An aspartate on a helix of the target, an invertase inhibitor from Asparagales, sat at the heart of this site, within reach of a tryptophan and arginines from a 71-residue minibinder. Around it lay more acidic side chains and a small nonpolar patch. All structures here were modeled, so every effect on binding is a prediction rather than a measurement.

Target sequence: MKLLTILLLFLHSIILSAHHHHHHHHPDIVQDTCKKCSSPDANYTLCVDSFDSIPRSHRADLRGLGVIAAKLGARNAKLVRSKVRTMLKSHPKDGAGYLTSCLETCLELYSDSVSGLKDSATAIRGGRYDYANVAISAAVDAPGECEDGFSEGGIDSLLTEENHEFFGHAVIALDVTAMLQGQTR

Starting binder: MPDWLRRRLARLLGSPRARRPGDWRGQLTDEERAEYEAFIDSIDPDDPRAPGLFARSSQRLRRRILERLAA

Computed backbone of the complex, before any changes:
């Protein structure tokens, strides 16, 4: 009875520890890559969750993760672009207004980010990491510039959560691309 | 210089991203940099469209850089 009680407490502790660590001790390209993201703005949890949403990420090499990250960024930019288009359709009648100008600026910023991140995915696949790094660095600026328009006009942003979320994705793509450049240089 | 422009310039020039190797700002030619600086100097700070014009000018410059690099 005393020995069995000690064994059950020990097994319970081992089970709890294993359950909370959920495969984190196995070699895993996703976790290893996300730990190496060195940008001050890097978000480890977002990085892992984003790659986990694409199951083949766990079987990719670093270049494959770079392509996936750029495509996830482009997908997120498309969602924001679509939301901005809907906002412009709903409130266009006073087209010279400051809010409309902010939304039109954001629309152009996110349209360029979609194209830039799609082109970056192609460039990464072809080993053109210098091009991808430049294009992704431009996309990383888009959410801040969109947000700045609202702030400078003294009006509430309509896109704060969208800008924050896209920024996180763009930073992942930037950091993985920087790792790829470091391997070839 | 108006506060909104000062903040925009501080973010652009002082950003940790702007100092990274391979950042798009590091790809500016002397001509492109001079054109951008001249545009910034030409902004009417009292024009309510000025912040949007600043952002769109930066976008056109980034497009030119990427087109040049893709060639």
């Amino acid at each position: 009875m005393k020995l069995l009680t000690i064994l059950l407490l020990f097994l319970h502790s081992i089970i709890l520890s294993a359950h909370h660590h959920h495969h984190h001790h196995h070699p895993d390209i996703v976790q290893d890559t996300c730990k190496k993201c060195s940008s001050p703005d890097a978000n480890y949890t977002l990085c892992v969750d984003s790659f986990d949403s694409i199951p083949r990420s766990h079987r990719a090499d670093l270049r494959g993760l770079g392509v996936i990250a750029a495509k996830l960024g482009a997908r997120n930019a498309k969602l924001v672009r679509s939301k901005v288009r809907t906002m412009l359709k709903s409130h266009p009648k006073d087209g010279a207004g400051y809010l409309t100008s902010c939304l039109e600026t954001c629309l152009e910023l996110y349209s360029d980010s979609v194209s830039g991140l799609k082109d970056s995915a192609t460039a990464i696949r072809g080993g053109r990491y210098d091009y991808a790094n430049v294009a992704i660095s431009a996309a990383v600026d888009a959410p801040g510039e969109c947000e700045d328009g609202f702030s400078e006009g003294g009006i509430d942003s309509l896109l704060t959560e969208e800008n924050h979320e896209f920024f996180g994705h763009a930073v992942i793509a930037l950091d993985v691309t920087a790792m790829l450049q470091g391997q070839t240089r | 210089m108006p506060d909104w422009l000062r903040r925009r310039l501080a973010r652009l020039l002082g950003s940790p991203r702007a100092r990274r190797p391979g950042d798009w700002r590091g790809q500016l030619t002397d001509e492109e940099r001079a054109e951008y600086e001249a545009f910034i100097d030409s902004i009417d700070p009292d024009d309510p469209r000025a912040p949007g014009l600043f952002a769109r000018s930066s976008q056109r410059l980034r497009r030119r850089i990427l087109e040049r690099l893709a060639a």

That aspartate was the target's Asp141, and the binder met it with a loop. The binder's first helix faced target Asp148 and Glu152, while its third ran past Glu108 and Asp112 to the patch at Tyr131, Val134 and Ala135. Each candidate was built on the current lead and compared with it.

## Candidate 1

Leu66→Phe was predicted to be damaging. On the binder's third helix, leucine rested against target Tyr131, Val134 and Ala135. Phenylalanine reached the same residues, while binder Gln59 lost its hold on target Glu108. The larger ring may have disturbed the helix's seating without finding a new partner. The starting design remained the current lead.

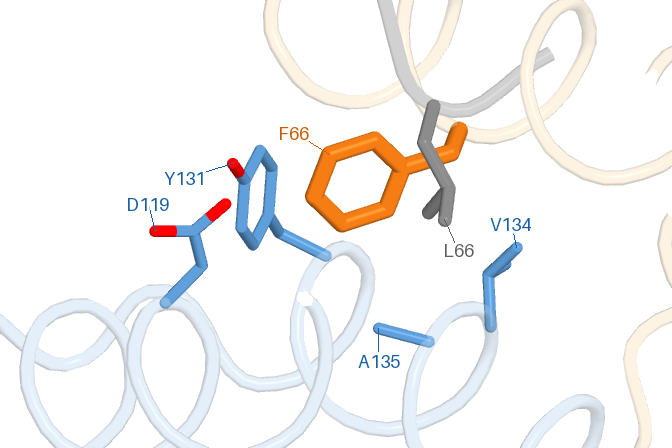
Leu66→Phe beside target Tyr131, Val134 and Ala135, with the old side chain gray, the new one orange and target residues blue. Only one of the repeated predictions is pictured each time, with dashes for its possible hydrogen bonds; a bond that most other predictions lack is treated as absent in the text.

## Candidate 2

With Leu53→Ala + Arg62→Lys, both on the third helix, predicted binding was stronger. Position 53 had no stable target contact in either form. Lysine kept arginine's contact with target Ala138 and its salt bridge to Glu145, and added a bridge to Asp141. The shorter cation may have fitted better between those acids, although neither change was tested alone. Both were carried forward.

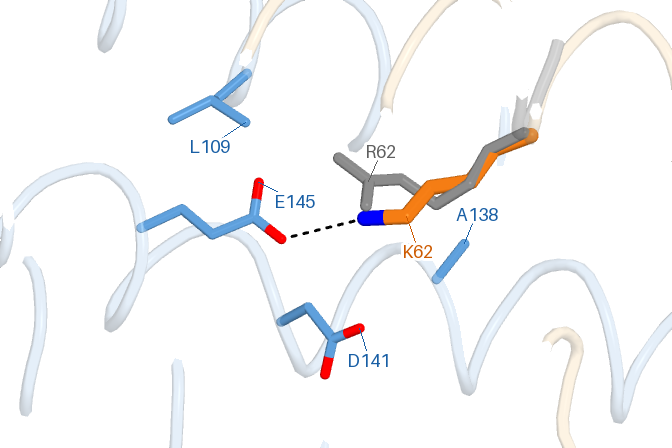
Arg62→Lys among target Leu109, Ala138, Asp141 and Glu145.

## Candidate 3

The predicted effect of Arg20→Glu + Ile65→Leu was negative. In the binder's loop, Arg20 had lain against target Leu174, whereas glutamate found no lasting partner. On the third helix, Leu65 settled against target Val134, which isoleucine had only grazed. An acid near target Asp175 may have cost more than that packing returned, and the pair was dropped.

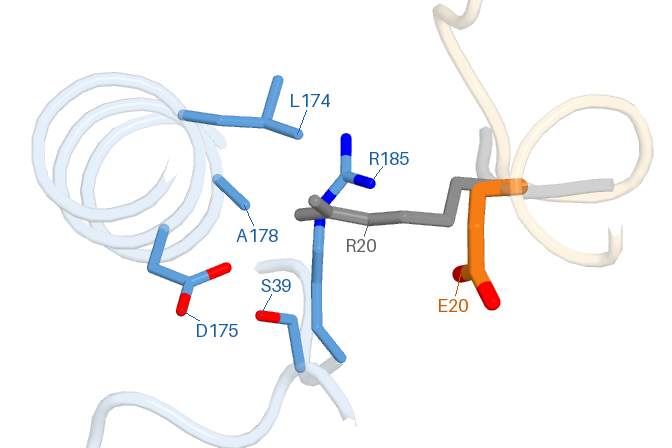
Arg20→Glu with target Ser39, Leu174, Asp175 and Ala178.

## Candidate 4

Arg17→Trp + Leu66→Phe was predicted to be severely damaging and was discarded. Loop residue Arg17 had formed salt bridges with target Asp41 and Asp141 and touched Val140 and Phe167, while Leu66 had covered the nonpolar patch. The candidate could not be placed reliably on the target, so its contacts were unknown. Losing the charge may have compounded a phenylalanine change already disfavored alone.

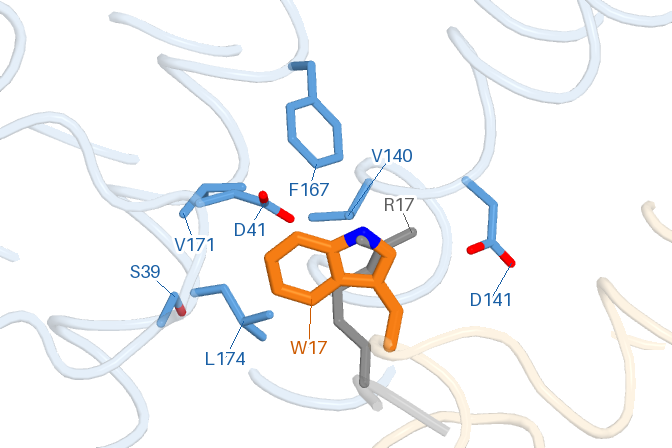
Arg17→Trp with target Asp41, Val140, Asp141 and Phe167.

## Candidate 5

Gln59→Asp was predicted to be tolerated, with no clear gain. This third-helix glutamine had touched target Leu109 and hydrogen-bonded to Asp112. Aspartate kept the Leu109 contact but brought negative charge close to Glu108 and Asp112. New links, from binder Arg8 to target Asp148 and binder Arg56 to target Thr105, perhaps offset the repulsion. The current lead kept its glutamine.

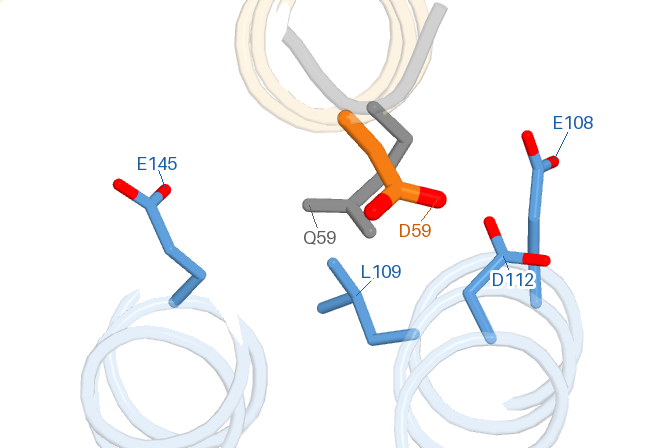
Gln59→Asp beside target Glu108, Leu109 and Asp112.

## Candidate 6

Phe54→Val was predicted to be advantageous. Neither side chain at this third-helix position engaged the target consistently. Elsewhere, binder Arg8 shifted its packing from target Glu152 to Asp148 and now formed salt bridges with both. The smaller residue may have let the helices settle differently, but no direct contact explained the gain. Valine joined the current lead.

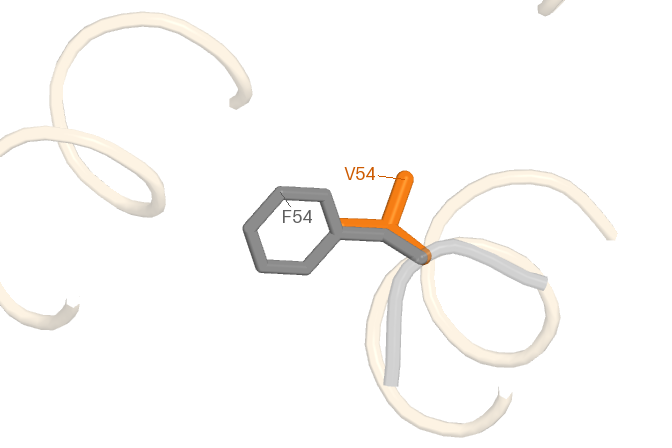
Phe54→Val, with no target residue near enough to be drawn.

## Candidate 7

Predicted binding was far weaker with Arg8→Gln + Arg20→Gln + Lys62→Pro, and none of these changes was kept. No dependable binding arrangement emerged. Each change removed a cation that had paired with target acids: Arg8 with Asp148 and Glu152, Arg20 with Asp175, and Lys62 with Asp141 and Glu145. Proline, which cannot donate a backbone hydrogen bond, may also have disrupted the third helix.

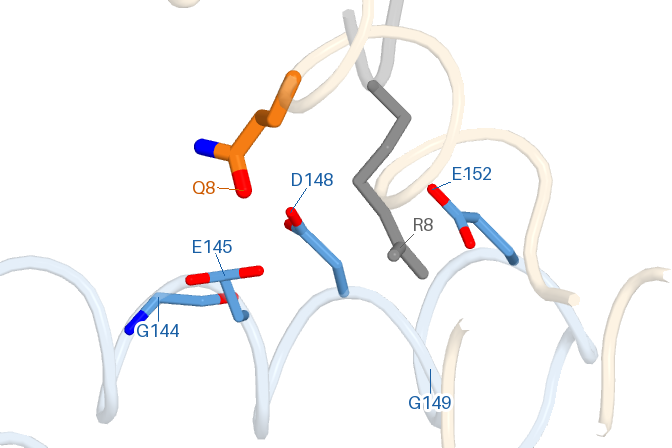
Arg8→Gln near target Asp148 and Glu152, with the variant laid onto the earlier design's pose.

## Candidate 8

For Arg11→His + Gln27→Trp, the predicted effect was negative. On the first helix, histidine traded arginine's salt bridges to target Asp148 and Glu152 for a hydrogen bond to Asp141. In the loop, tryptophan retained glutamine's contact with target Val134 and also reached Asp130. Binder Arg8 and Arg17 lost salt bridges too, so poorer charge pairing probably outweighed the added packing. The current lead stood.

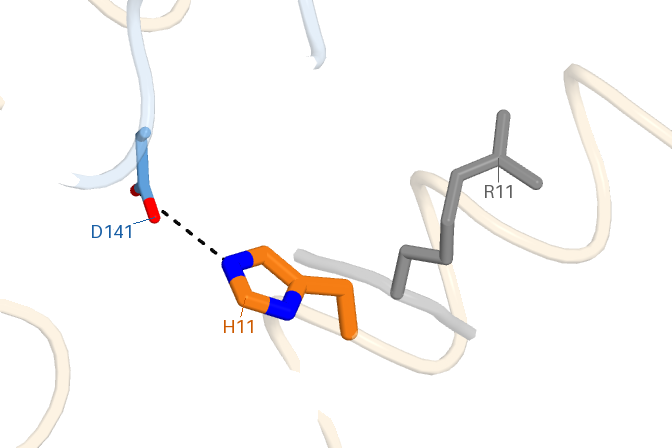
Arg11→His beside target Asp141, with the old binder laid onto the new pose.

## Candidate 9

Arg63→Glu was predicted to be highly damaging. From the third helix, arginine had rested on target Asp112 and formed a salt bridge with it. Glutamate put a like charge beside that same acid. Because this change came alone, it offered direct evidence against an acid here, most likely because attraction became repulsion. Arginine stayed.

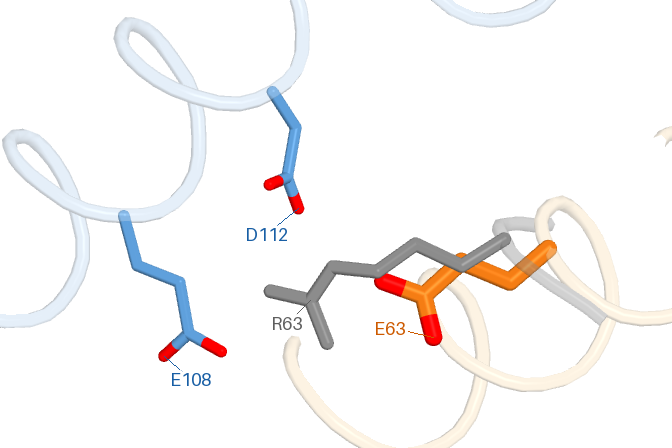
Arg63→Glu facing target Glu108 and Asp112.

## Candidate 10

Arg17→Trp + Arg20→Lys, both in the loop, made predicted binding much weaker. Tryptophan gave up target Val140 and the Asp141 salt bridge, lying instead along Gly144, Glu147, Asn163, His164 and Phe167. Lysine still paired with target Asp175 but lost Ser39 and Leu174, and the binder shifted on the site. Broad aromatic contact apparently did not replace what the arginines had supplied. Neither change was adopted.

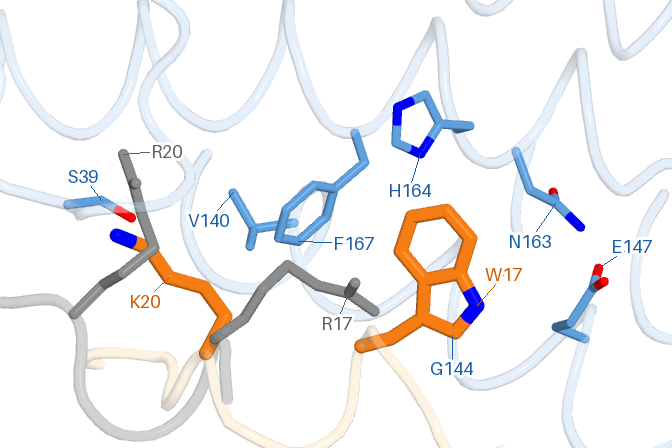
Arg17→Trp + Arg20→Lys with target Ser39, Val140, Glu147, His164 and Phe167, the old binder laid onto the new pose.

## Candidate 11

The predicted effect of Leu28→Ala + Asp41→Ala + Ser57→Ala was positive. These binder positions, in the loop, second helix and third helix respectively, had no persistent target contact before or after. Binder Leu12 now leaned on target Asp141 and Glu145, and Lys62 hydrogen-bonded to the backbone of target Ala138. Alanine favors helices and may have adjusted the fold, though no single change could be credited. All three entered the current lead.

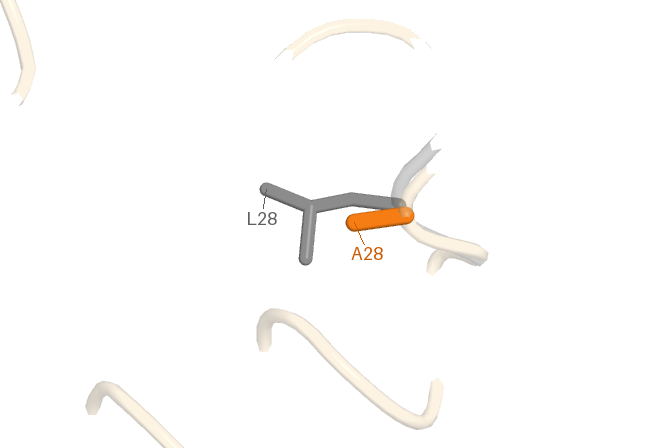
Leu28→Ala, with no target residue within drawing range.

## Candidate 12

Asp23→Tyr + Lys62→Arg was predicted to be very damaging and was set aside. In the loop, aspartate had only brushed target Ser137, whereas tyrosine lay against it and hydrogen-bonded to Asp141. Arg62 paired with target Asp112 instead of Asp141 and Glu145, and binder Arg25 also lost Asp141. Since Arg62 had reached Glu145 in the starting design, tyrosine may have helped displace this network.

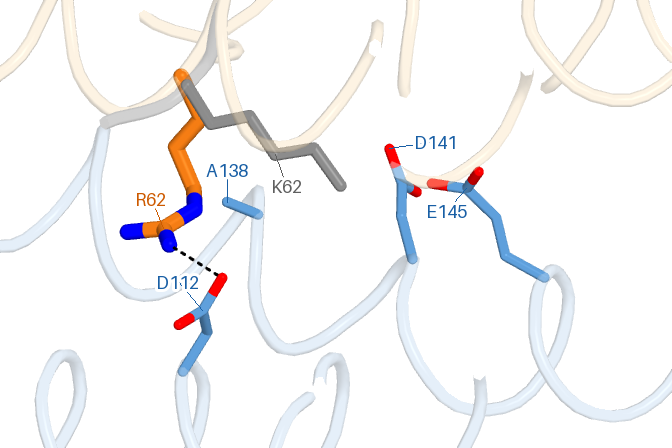
Lys62→Arg among target Asp112, Ala138, Asp141 and Glu145.

## Candidate 13

Predicted binding was weaker after Arg20→Tyr + Leu66→Arg. Tyrosine touched target Leu174 and Ala178, but lost Ser39 and replaced the Asp175 salt bridge with a hydrogen bond. Arg66 kept target Tyr131 and Ala135 while losing Val134. Either removing a cation beside an acid or placing one on a nonpolar patch could have been responsible. The current lead was unchanged.

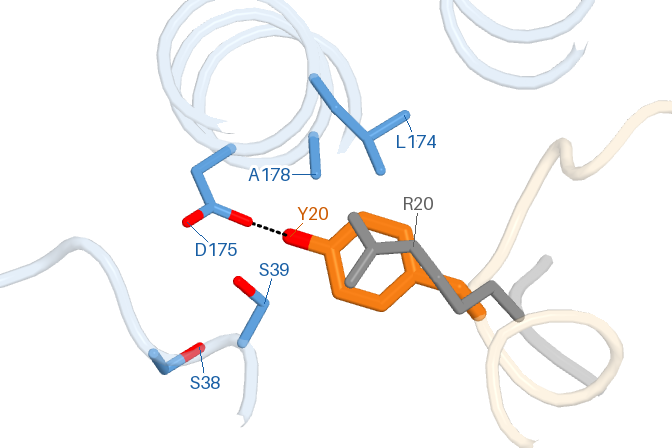
Arg20→Tyr beside target Ser39, Leu174, Asp175 and Ala178.

## Candidate 14

Pro21→Ala left predicted binding about the same. The loop proline had just skimmed target Asn133, and alanine made no regular contact. Binder Arg20 exchanged its links to target Ser39 and Asp175 for a hydrogen bond to Asn133, while Lys62 lost its bridge to target Asp141. Those particular links therefore seemed dispensable in this setting. Proline was retained.

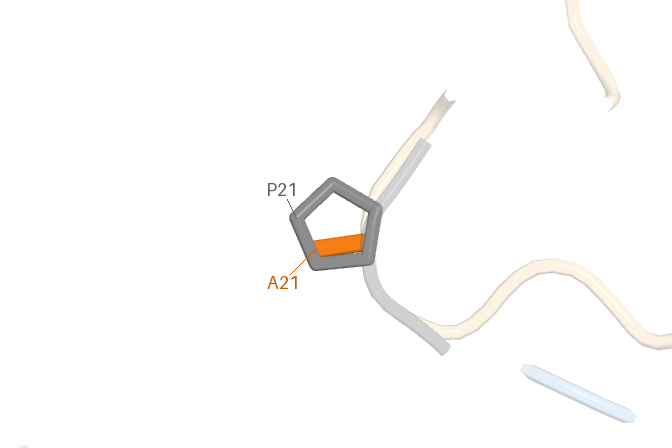
Pro21→Ala, with no target residue close enough to show.

## Candidate 15

Arg8→Gln + Asp23→Glu + Gly52→Val had a strongly negative predicted effect. Gln8 lost the first helix's salt bridges from that position to target Asp148 and Glu152, and Glu23 lost a faint contact with Ser137. On the third helix, Val52 met target Glu104, where glycine had only grazed Thr105. The binder shifted, with Arg11 and Leu12 also losing contacts, plausibly because Arg8 had helped anchor their helix. The candidate was dropped.

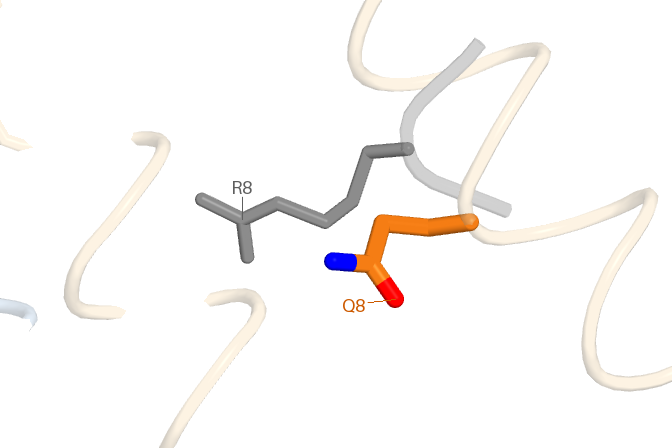
Arg8→Gln, with the old binder laid onto the new pose and no target residue near enough to draw.

## Candidate 16

With Pro21→Gly + Lys62→Tyr, predicted binding was far weaker. Glycine, like proline, hardly reached target Asn133. Tyrosine lay against target Asp112, Ala135 and Ala138 but lacked lysine's salt bridges and backbone hydrogen bond, and binder Arg17 let go of target Val140 and Asp141. The missing charge was a likely cause, though glycine may also have loosened the loop. Neither change was kept.

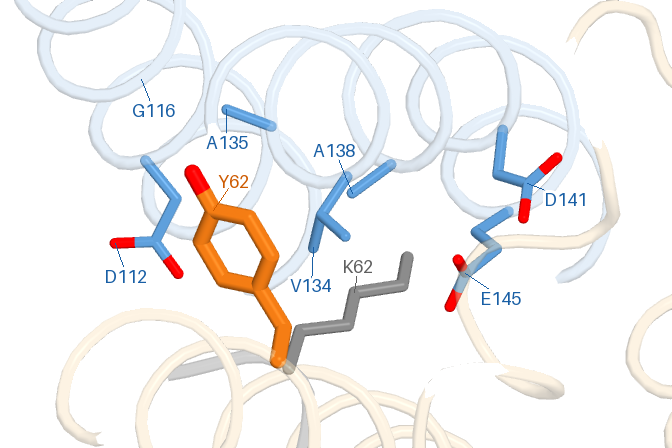
Lys62→Tyr among target Asp112, Ala135, Ala138, Asp141 and Glu145.

## Candidate 17

Arg8→Gln + Gly22→Met + Lys62→Leu was predicted to be severely damaging. In the loop, methionine replaced glycine's glancing contacts with packing against target Leu174 and Ala178 and a backbone hydrogen bond to Ser137. Gln8, however, found no stable partner, and Leu62 touched target Val134 and Ala138 without engaging the acids. The binder moved, suggesting that nonpolar contact could not stand in for the lost salt bridges. The current lead held.

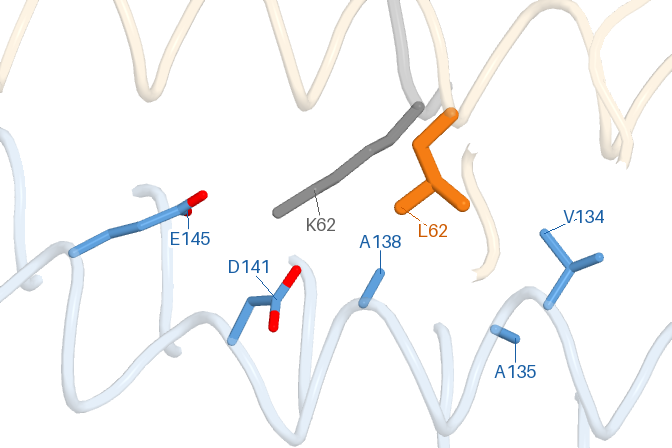
Lys62→Leu beside target Val134, Ala138, Asp141 and Glu145.

## Candidate 18

The predicted effect of Leu12→Trp + Lys62→Gln + Ile65→Leu was sharply negative. On the first helix, tryptophan lost leucine's contacts with target Asp141 and Glu145. Gln62 kept only the packing against target Ala138, while Leu65 again made fuller contact with Val134. Withdrawing both helices' side chains from the central acids probably outweighed that gain, and the changes were not adopted.

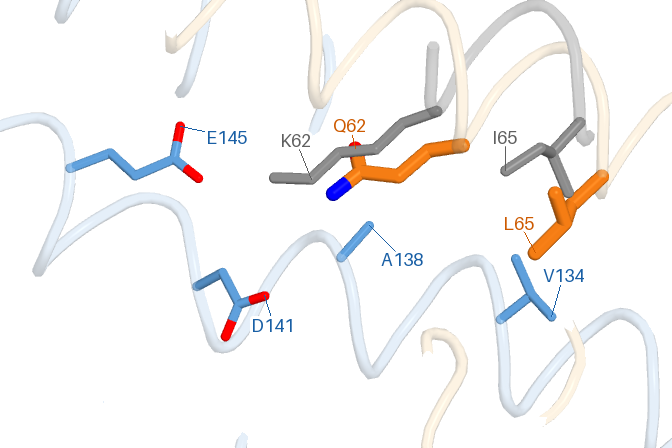
Lys62→Gln + Ile65→Leu with target Val134, Ala138, Asp141 and Glu145.

## The design and its target

Candidate 11 was the best overall, with far stronger predicted binding than the start and a confidently modeled interface. It carried Leu28→Ala + Asp41→Ala + Leu53→Ala + Phe54→Val + Ser57→Ala + Arg62→Lys.

Final binder: MPDWLRRRLARLLGSPRARRPGDWRGQATDEERAEYEAFIASIDPDDPRAPGAVARASQRLKRRILERLAA

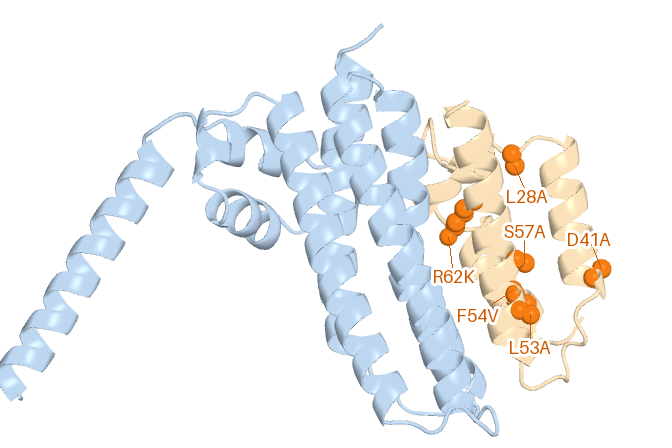
The whole final complex, with the target pale blue, the binder pale orange and side chains that differ from the start as orange spheres.

The predictions favored cations spread across the target's acidic face. Binder Arg8 and Arg11 met target Asp148 and Glu152, Arg17 and Arg25 met Asp141, Arg20 met Asp175, and Arg63 met Glu108 and Asp112. At binder position 62 they favored lysine, between target Asp141 and Glu145, although every replacement there came with other changes.

Nonpolar side chains completed the modeled interface. Binder Leu66, Leu69 and Ala70 covered the patch around target Tyr131, with leucine preferred to phenylalanine at 66, and binder Leu12 lay against the central acids. Binder Trp24 rested on target Ser137 and Ala138 and hydrogen-bonded to Asp141, but was never varied. Away from the interface, smaller side chains accompanied every gain, with only Phe54→Val tested alone.

The predictions argued most directly against an acid at binder position 63, although one was tolerated at 59. They also disfavored combinations that traded the cations at 8, 11, 17, 20 or 62 for uncharged side chains, even when the replacements found new surface to touch.